User: How can a nanobody grip a site where greasy helical side chains lie beside exposed backbone and positively charged loops? The target is a toprim domain-containing protein from Prevotella.

Target sequence: ITLIGRNSNVCHLYEGFMDFLSAVIFGIGRGENHIVLNSVANMQKVHHLLDGYAQVYCHLDNDEAGENACVELQKRYGDKVIDHSHLYTGYKDLNEYLMSHKTRK

Starting nanobody: QVQLVESGGGLVQAGGSLRLSCAASGSITSFKFRGWYRQAPGKERELVAAILKIGSFPYYADSVKGRFTISRDNAKNTVYLQMNSLKPEDTAVYYCAAVPEYDQDFYWGQGTQVTVSS

Reply: It must cover nonpolar surface without stranding polar groups. Initially, binder F33, L52 and Y59 lie along the target's F17–I25 stretch, Y102 meets target R30, and F106 reaches target L98. Numbering is sequential along each chain, not an antibody scheme. Nothing here has been made or assayed; structures and outcomes are all computed.

User: What does the binder make of K32R+D103S+F106W?

Reply: Predicted binding is improved, making this the baseline. In CDR1, R32 hydrogen-bonds to the backbone of target V24 and I25, whereas lysine bonded only to I25; arginine's extra donors may help. In CDR3, W106 retains target I25, L98 and K102, while S103 makes no lasting contact. Credit cannot be divided.

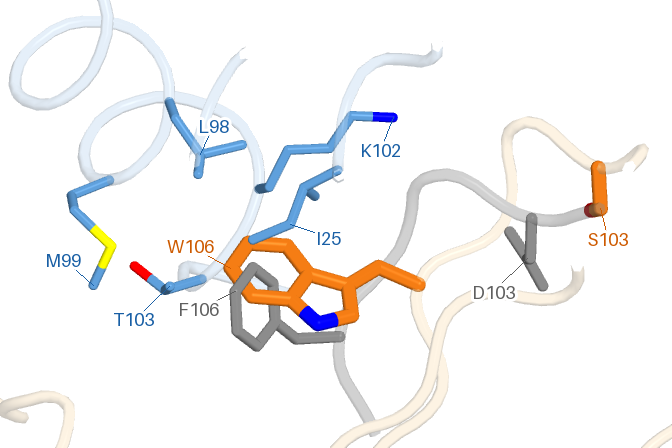
F106W and D103S near target I25, L98 and K102, with old side chains gray, new ones orange and target residues blue. Here and below, any dashes link polar atoms that lie close in one sampled model; the text goes by what most predictions agree on, which may be fewer bonds.

User: And F33P+E101V?

Reply: A large predicted loss, with no reliable binding arrangement. Binder F33 covers target L21 and I25, and E101 forms a salt bridge with target R30. The replacements remove both ring and charge.

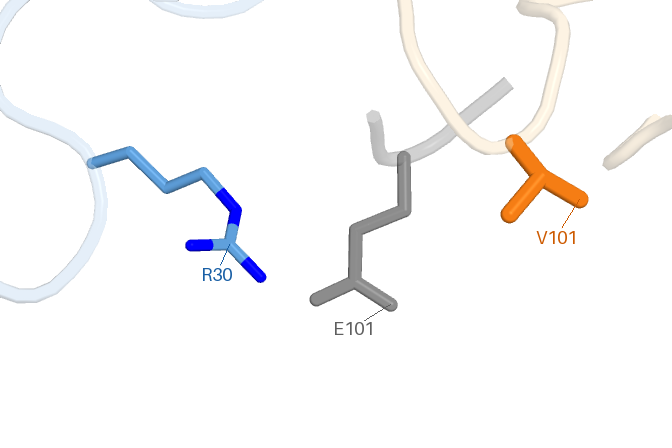
E101V beside target R30, overlaid on the earlier pose.

User: How about A50Q+L52N+I54L+V99L?

Reply: It is far inferior by the score and cannot be placed reliably. In CDR2, A50 grazes target L21 and L52 rests against F20, L21 and V24. Polar amides may suit this oily patch poorly.

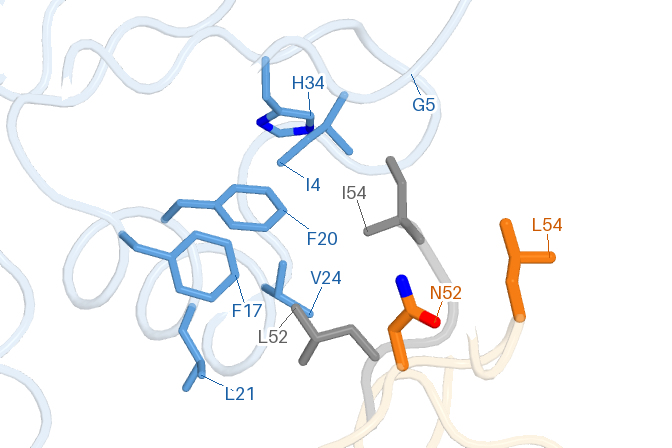
L52N and I54L near target I4, F20 and V24, overlaid on the earlier pose.

User: What of R32I+F33I+A50V+W106F?

Reply: Predicted binding is sharply reduced, leaving the geometry uncertain. Isoleucine cannot make binder R32's side-chain hydrogen bonds, and both aromatics touching target I25 shrink.

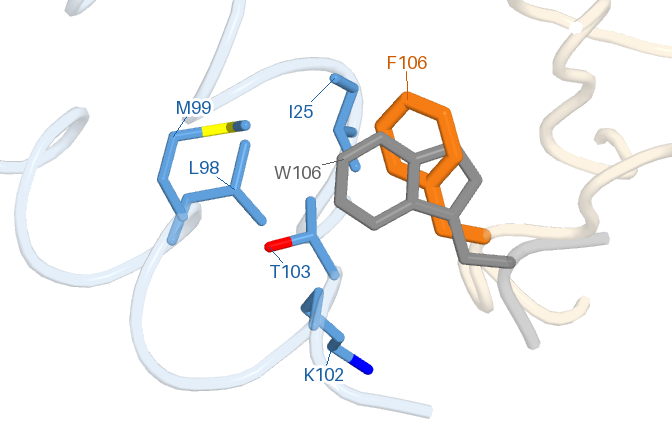
W106F near target I25 and L98, overlaid on the earlier pose.

User: Suppose R32L+L52F+E101M+Y102D.

Reply: That is predicted to be strongly deleterious, with no settled complex. It strips binder R32's donors and E101's bridge to target R30, which D102 apparently cannot offset.

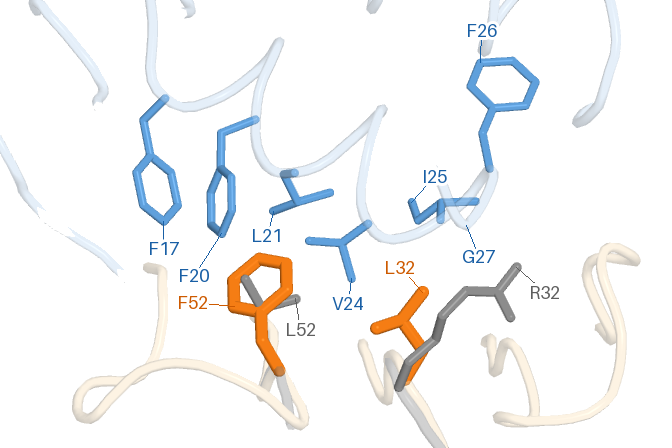
R32L and L52F near target F20, V24 and I25, overlaid on the earlier pose.

User: Does L52A+G55D+Y59F change anything?

Reply: It brings a large predicted loss and no dependable pose. Binder L52 loses bulk against target F20, L21 and V24, and Y59 its hydroxyl near F17 and M18. The cause is not isolated.

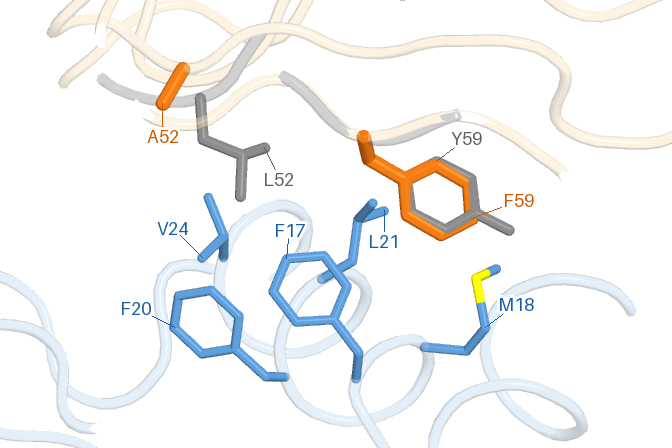
Y59F and L52A near target F17, F20 and L21, overlaid on the earlier pose.

User: What about R32Y+A50M+G55V+Y59I?

Reply: Predicted binding falls steeply, and placement is unresolved. Binder R32's guanidinium and Y59's ring disappear, while larger residues at 50 and 55 might crowd target L21 and I4.

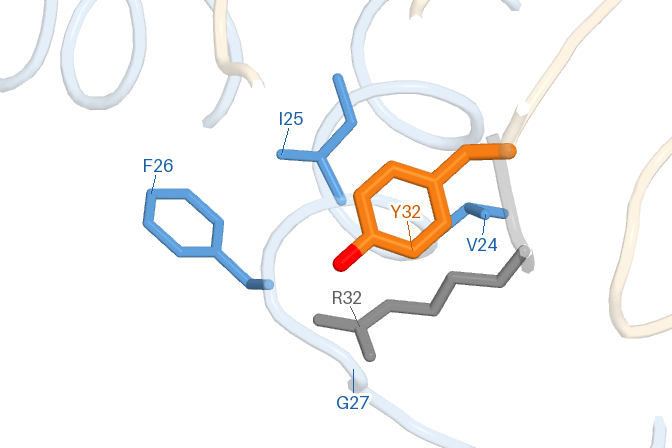
R32Y beside target V24, I25 and G27.

User: And R32D+P100G+Y102E+W106F?

Reply: Far inferior by the score, without a credible complex. Aspartate at binder 32 cannot donate hydrogen bonds to the target backbone, and glycine may loosen CDR3.

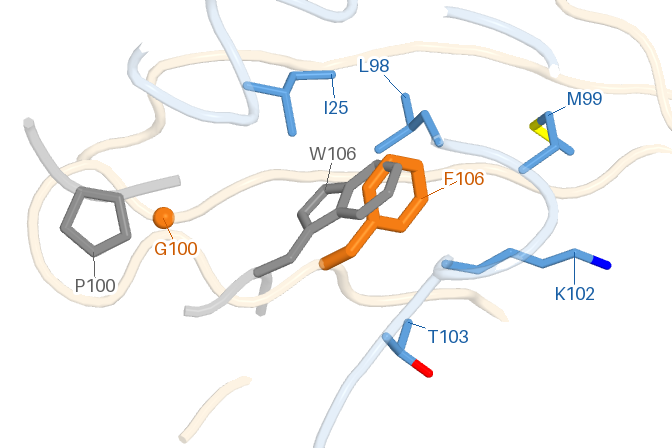
W106F and P100G with target I25, L98 and K102.

User: How does G55D+S56D+Y59F+Y102D fare?

Reply: It is a predicted gain and becomes the baseline. Binder D102 turns a hydrogen bond with target R30 into a salt bridge, and D55 bonds to target G5's backbone. F59 retains target F17, M18 and L21; D56 makes no lasting contact. Charge pairing plausibly helps, though three of these substitutions also appeared in losing rounds.

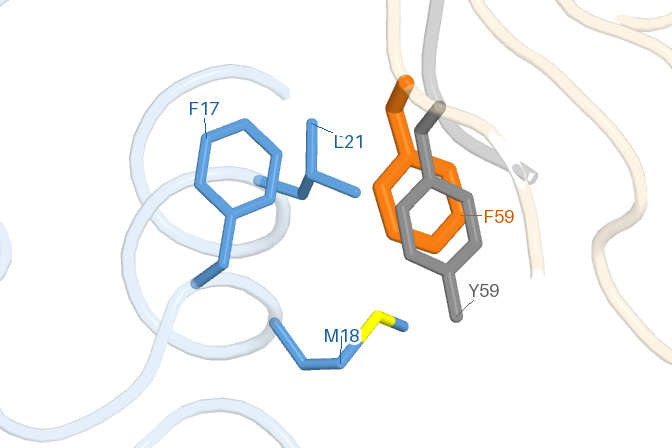
Y59F against target F17, M18 and L21.

User: What follows from R32N+L52F+F59Y+D105R?

Reply: A heavy predicted loss, with the docking uncertain. Asparagine at binder 32 may fall short of the target backbone, and F52 could crowd target F20 and V24.

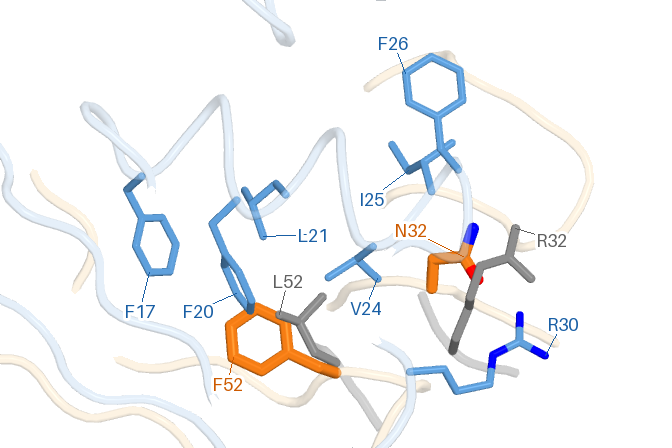
L52F and R32N near target F20, V24 and I25.

User: And F31Y+L52A?

Reply: Predicted binding is greatly reduced, with no trustworthy arrangement. Binder F31 has no lasting target contact, so suspicion falls on trimming L52 beside target F20, L21 and V24, though that is only inference.

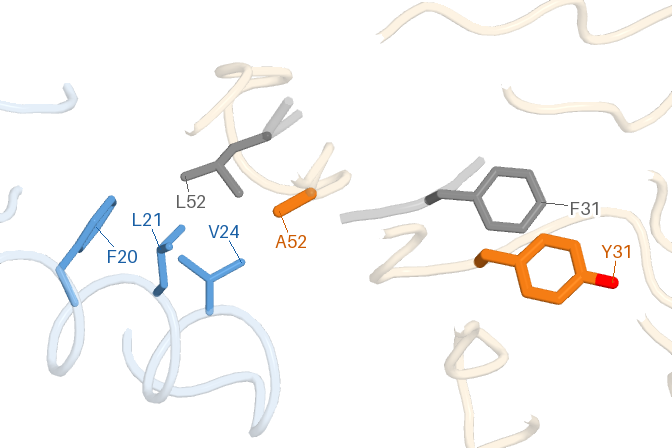
L52A and F31Y with target F20, L21 and V24.

User: What about R32K+D55G+D102E+Q104N?

Reply: It is predicted to be highly deleterious, and no clear pose emerges. The replaced residues all make polar contacts, with the target's V24–F26 backbone, G5 or R30. Even modest changes may add up.

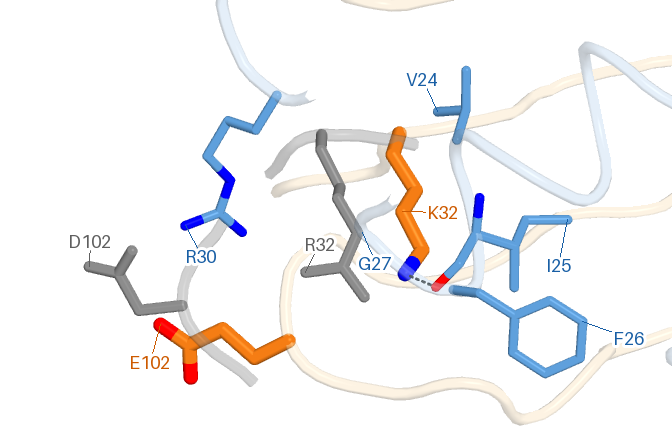
R32K and D102E near target V24, I25 and R30.

User: How about S30D+L52A?

Reply: A large predicted loss, again without a firm placement. Binder S30 has no stable target partner, so shortening L52 is the only direct interface change.

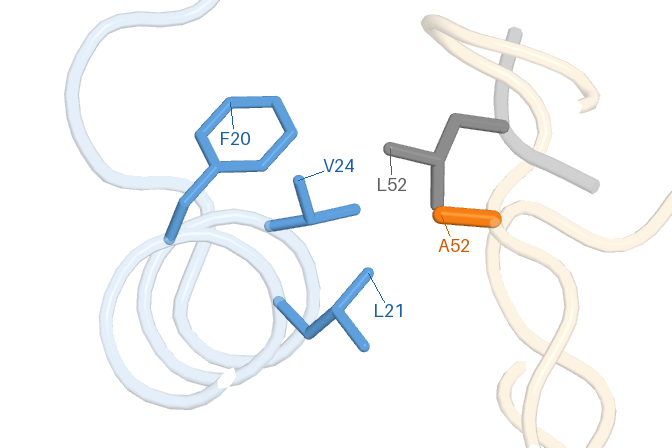
L52A beside target F20, L21 and V24.

User: And R32K+D55S+Q104T+W106F?

Reply: It is inferior by the score. Binder K32 keeps the bond to target I25 but loses V24, S55 drops target G5, and F57 leaves target T2 and I4. New contacts of binder T104 and F106 with target K102 apparently do not compensate.

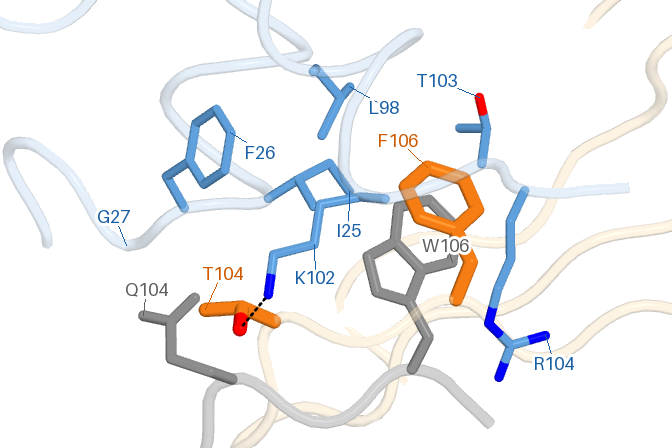
W106F and Q104T near target I25, F26 and K102.

User: What does R32I+F59Y+D102R do?

Reply: Predicted binding drops sharply, and the complex is ill-defined. Binder R32's hydrogen bonds go, and arginine at 102 would probably repel target R30, which aspartate attracts.

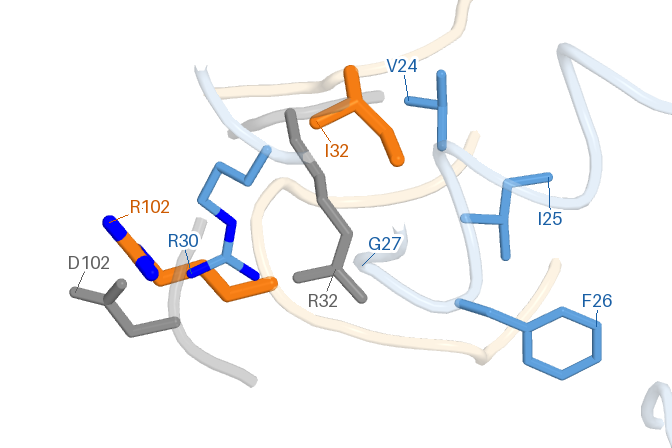
R32I and D102R near target V24, I25 and R30.

User: What of S30D+F31Y+L52A+Q104D?

Reply: This is predicted to be beneficial and is carried forward. Binder A52 retains target F20 and V24, and I54 gains F20, so leucine is dispensable after all. D30, Y31 and D104 hold no lasting contacts, and the bond to target F26 is lost. Only Q104D is absent from the losing L52A variants, but the contacts do not explain the reversal.

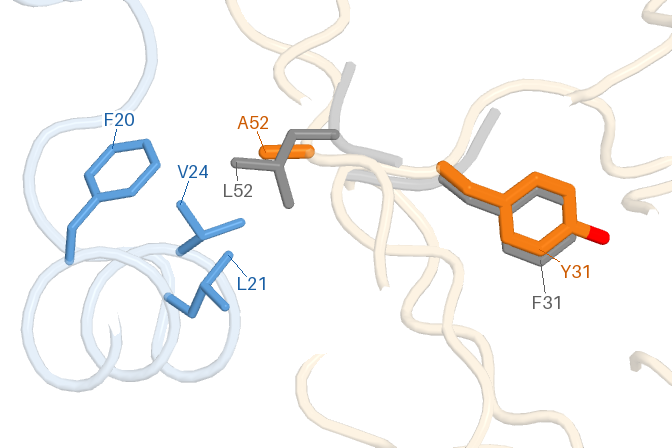
L52A and F31Y near target F20, L21 and V24.

User: And F33K+A52G+D55N+E101D?

Reply: A severe predicted loss, with no convincing geometry. Binder K33 would put charge against nonpolar target I25, G52 removes the methyl facing target F20 and V24, and shorter D101 may reach target R30 poorly.

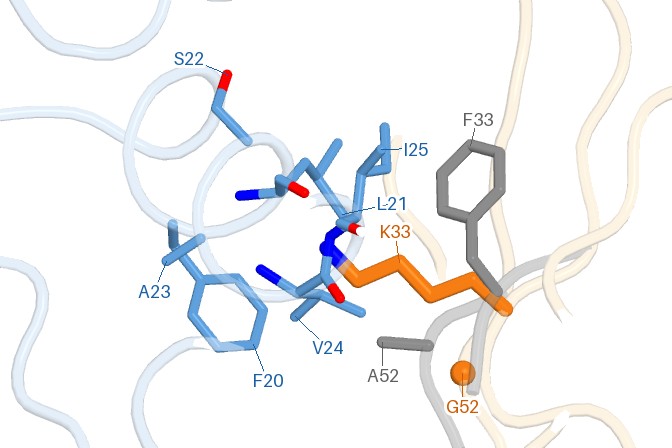
F33K and A52G near target F20, V24 and I25, overlaid on the earlier pose.

User: How does F33Y+D55S compare?

Reply: It is superior by the score and becomes the baseline. Binder Y33 spans target L21, V24 and I25, where phenylalanine now touched only I25. S55 gives up the bond to target G5, while F59 gains target I4 and F20 but loses M18. Broader nonpolar coverage may outweigh the lost bond, though neither substitution is isolated.

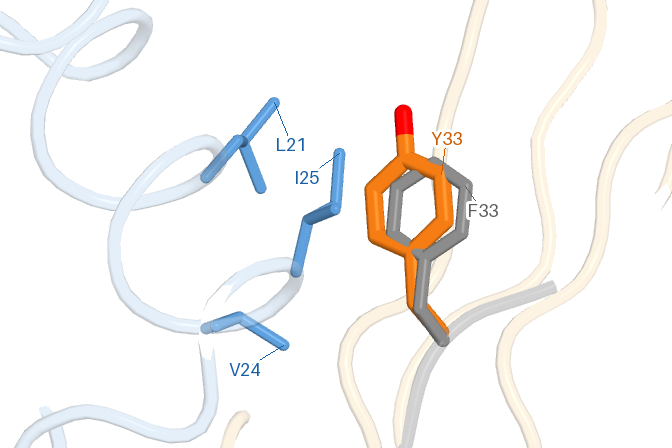
F33Y against target L21, V24 and I25.

User: Which design is best overall, and what does this target want?

Reply: That last baseline is best, far superior to the start by the score, with a confidently predicted interface.

Final nanobody: QVQLVESGGGLVQAGGSLRLSCAASGSITDYRYRGWYRQAPGKERELVAAIAKISDFPFYADSVKGRFTISRDNAKNTVYLQMNSLKPEDTAVYYCAAVPEDSDDWYWGQGTQVTVSS

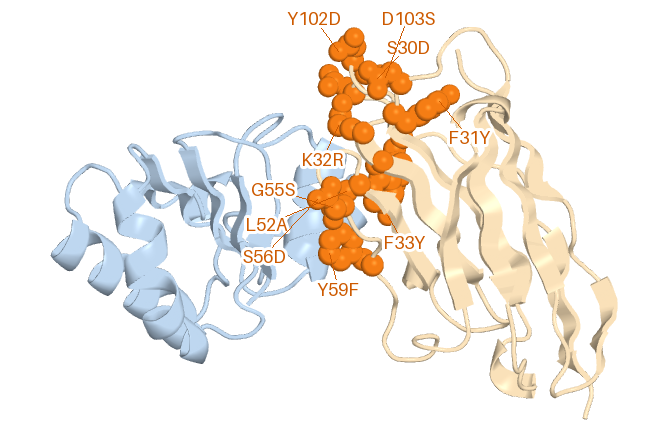
The whole final complex, with the target pale blue, the binder pale orange and side chains differing from the start as orange spheres.

The predictions favor nonpolar cover over target F20, L21, V24 and I25: aromatics at binder 33 and 59, alanine at 50, and alanine or leucine at 52, depending on context. Binder I54 and F57 extend this to target I4, and W106 to L98. They also favor arginine at binder 32, donating to the backbone of target V24 and I25, and acidic E101 and D102 pairing with target R30.

Designs that remove the basic side chain at binder 32, drop the ring at 33, enlarge 50 or put positive charge at 102 all fare poorly in prediction. Since those changes always come with others, they are patterns to avoid rather than proven causes.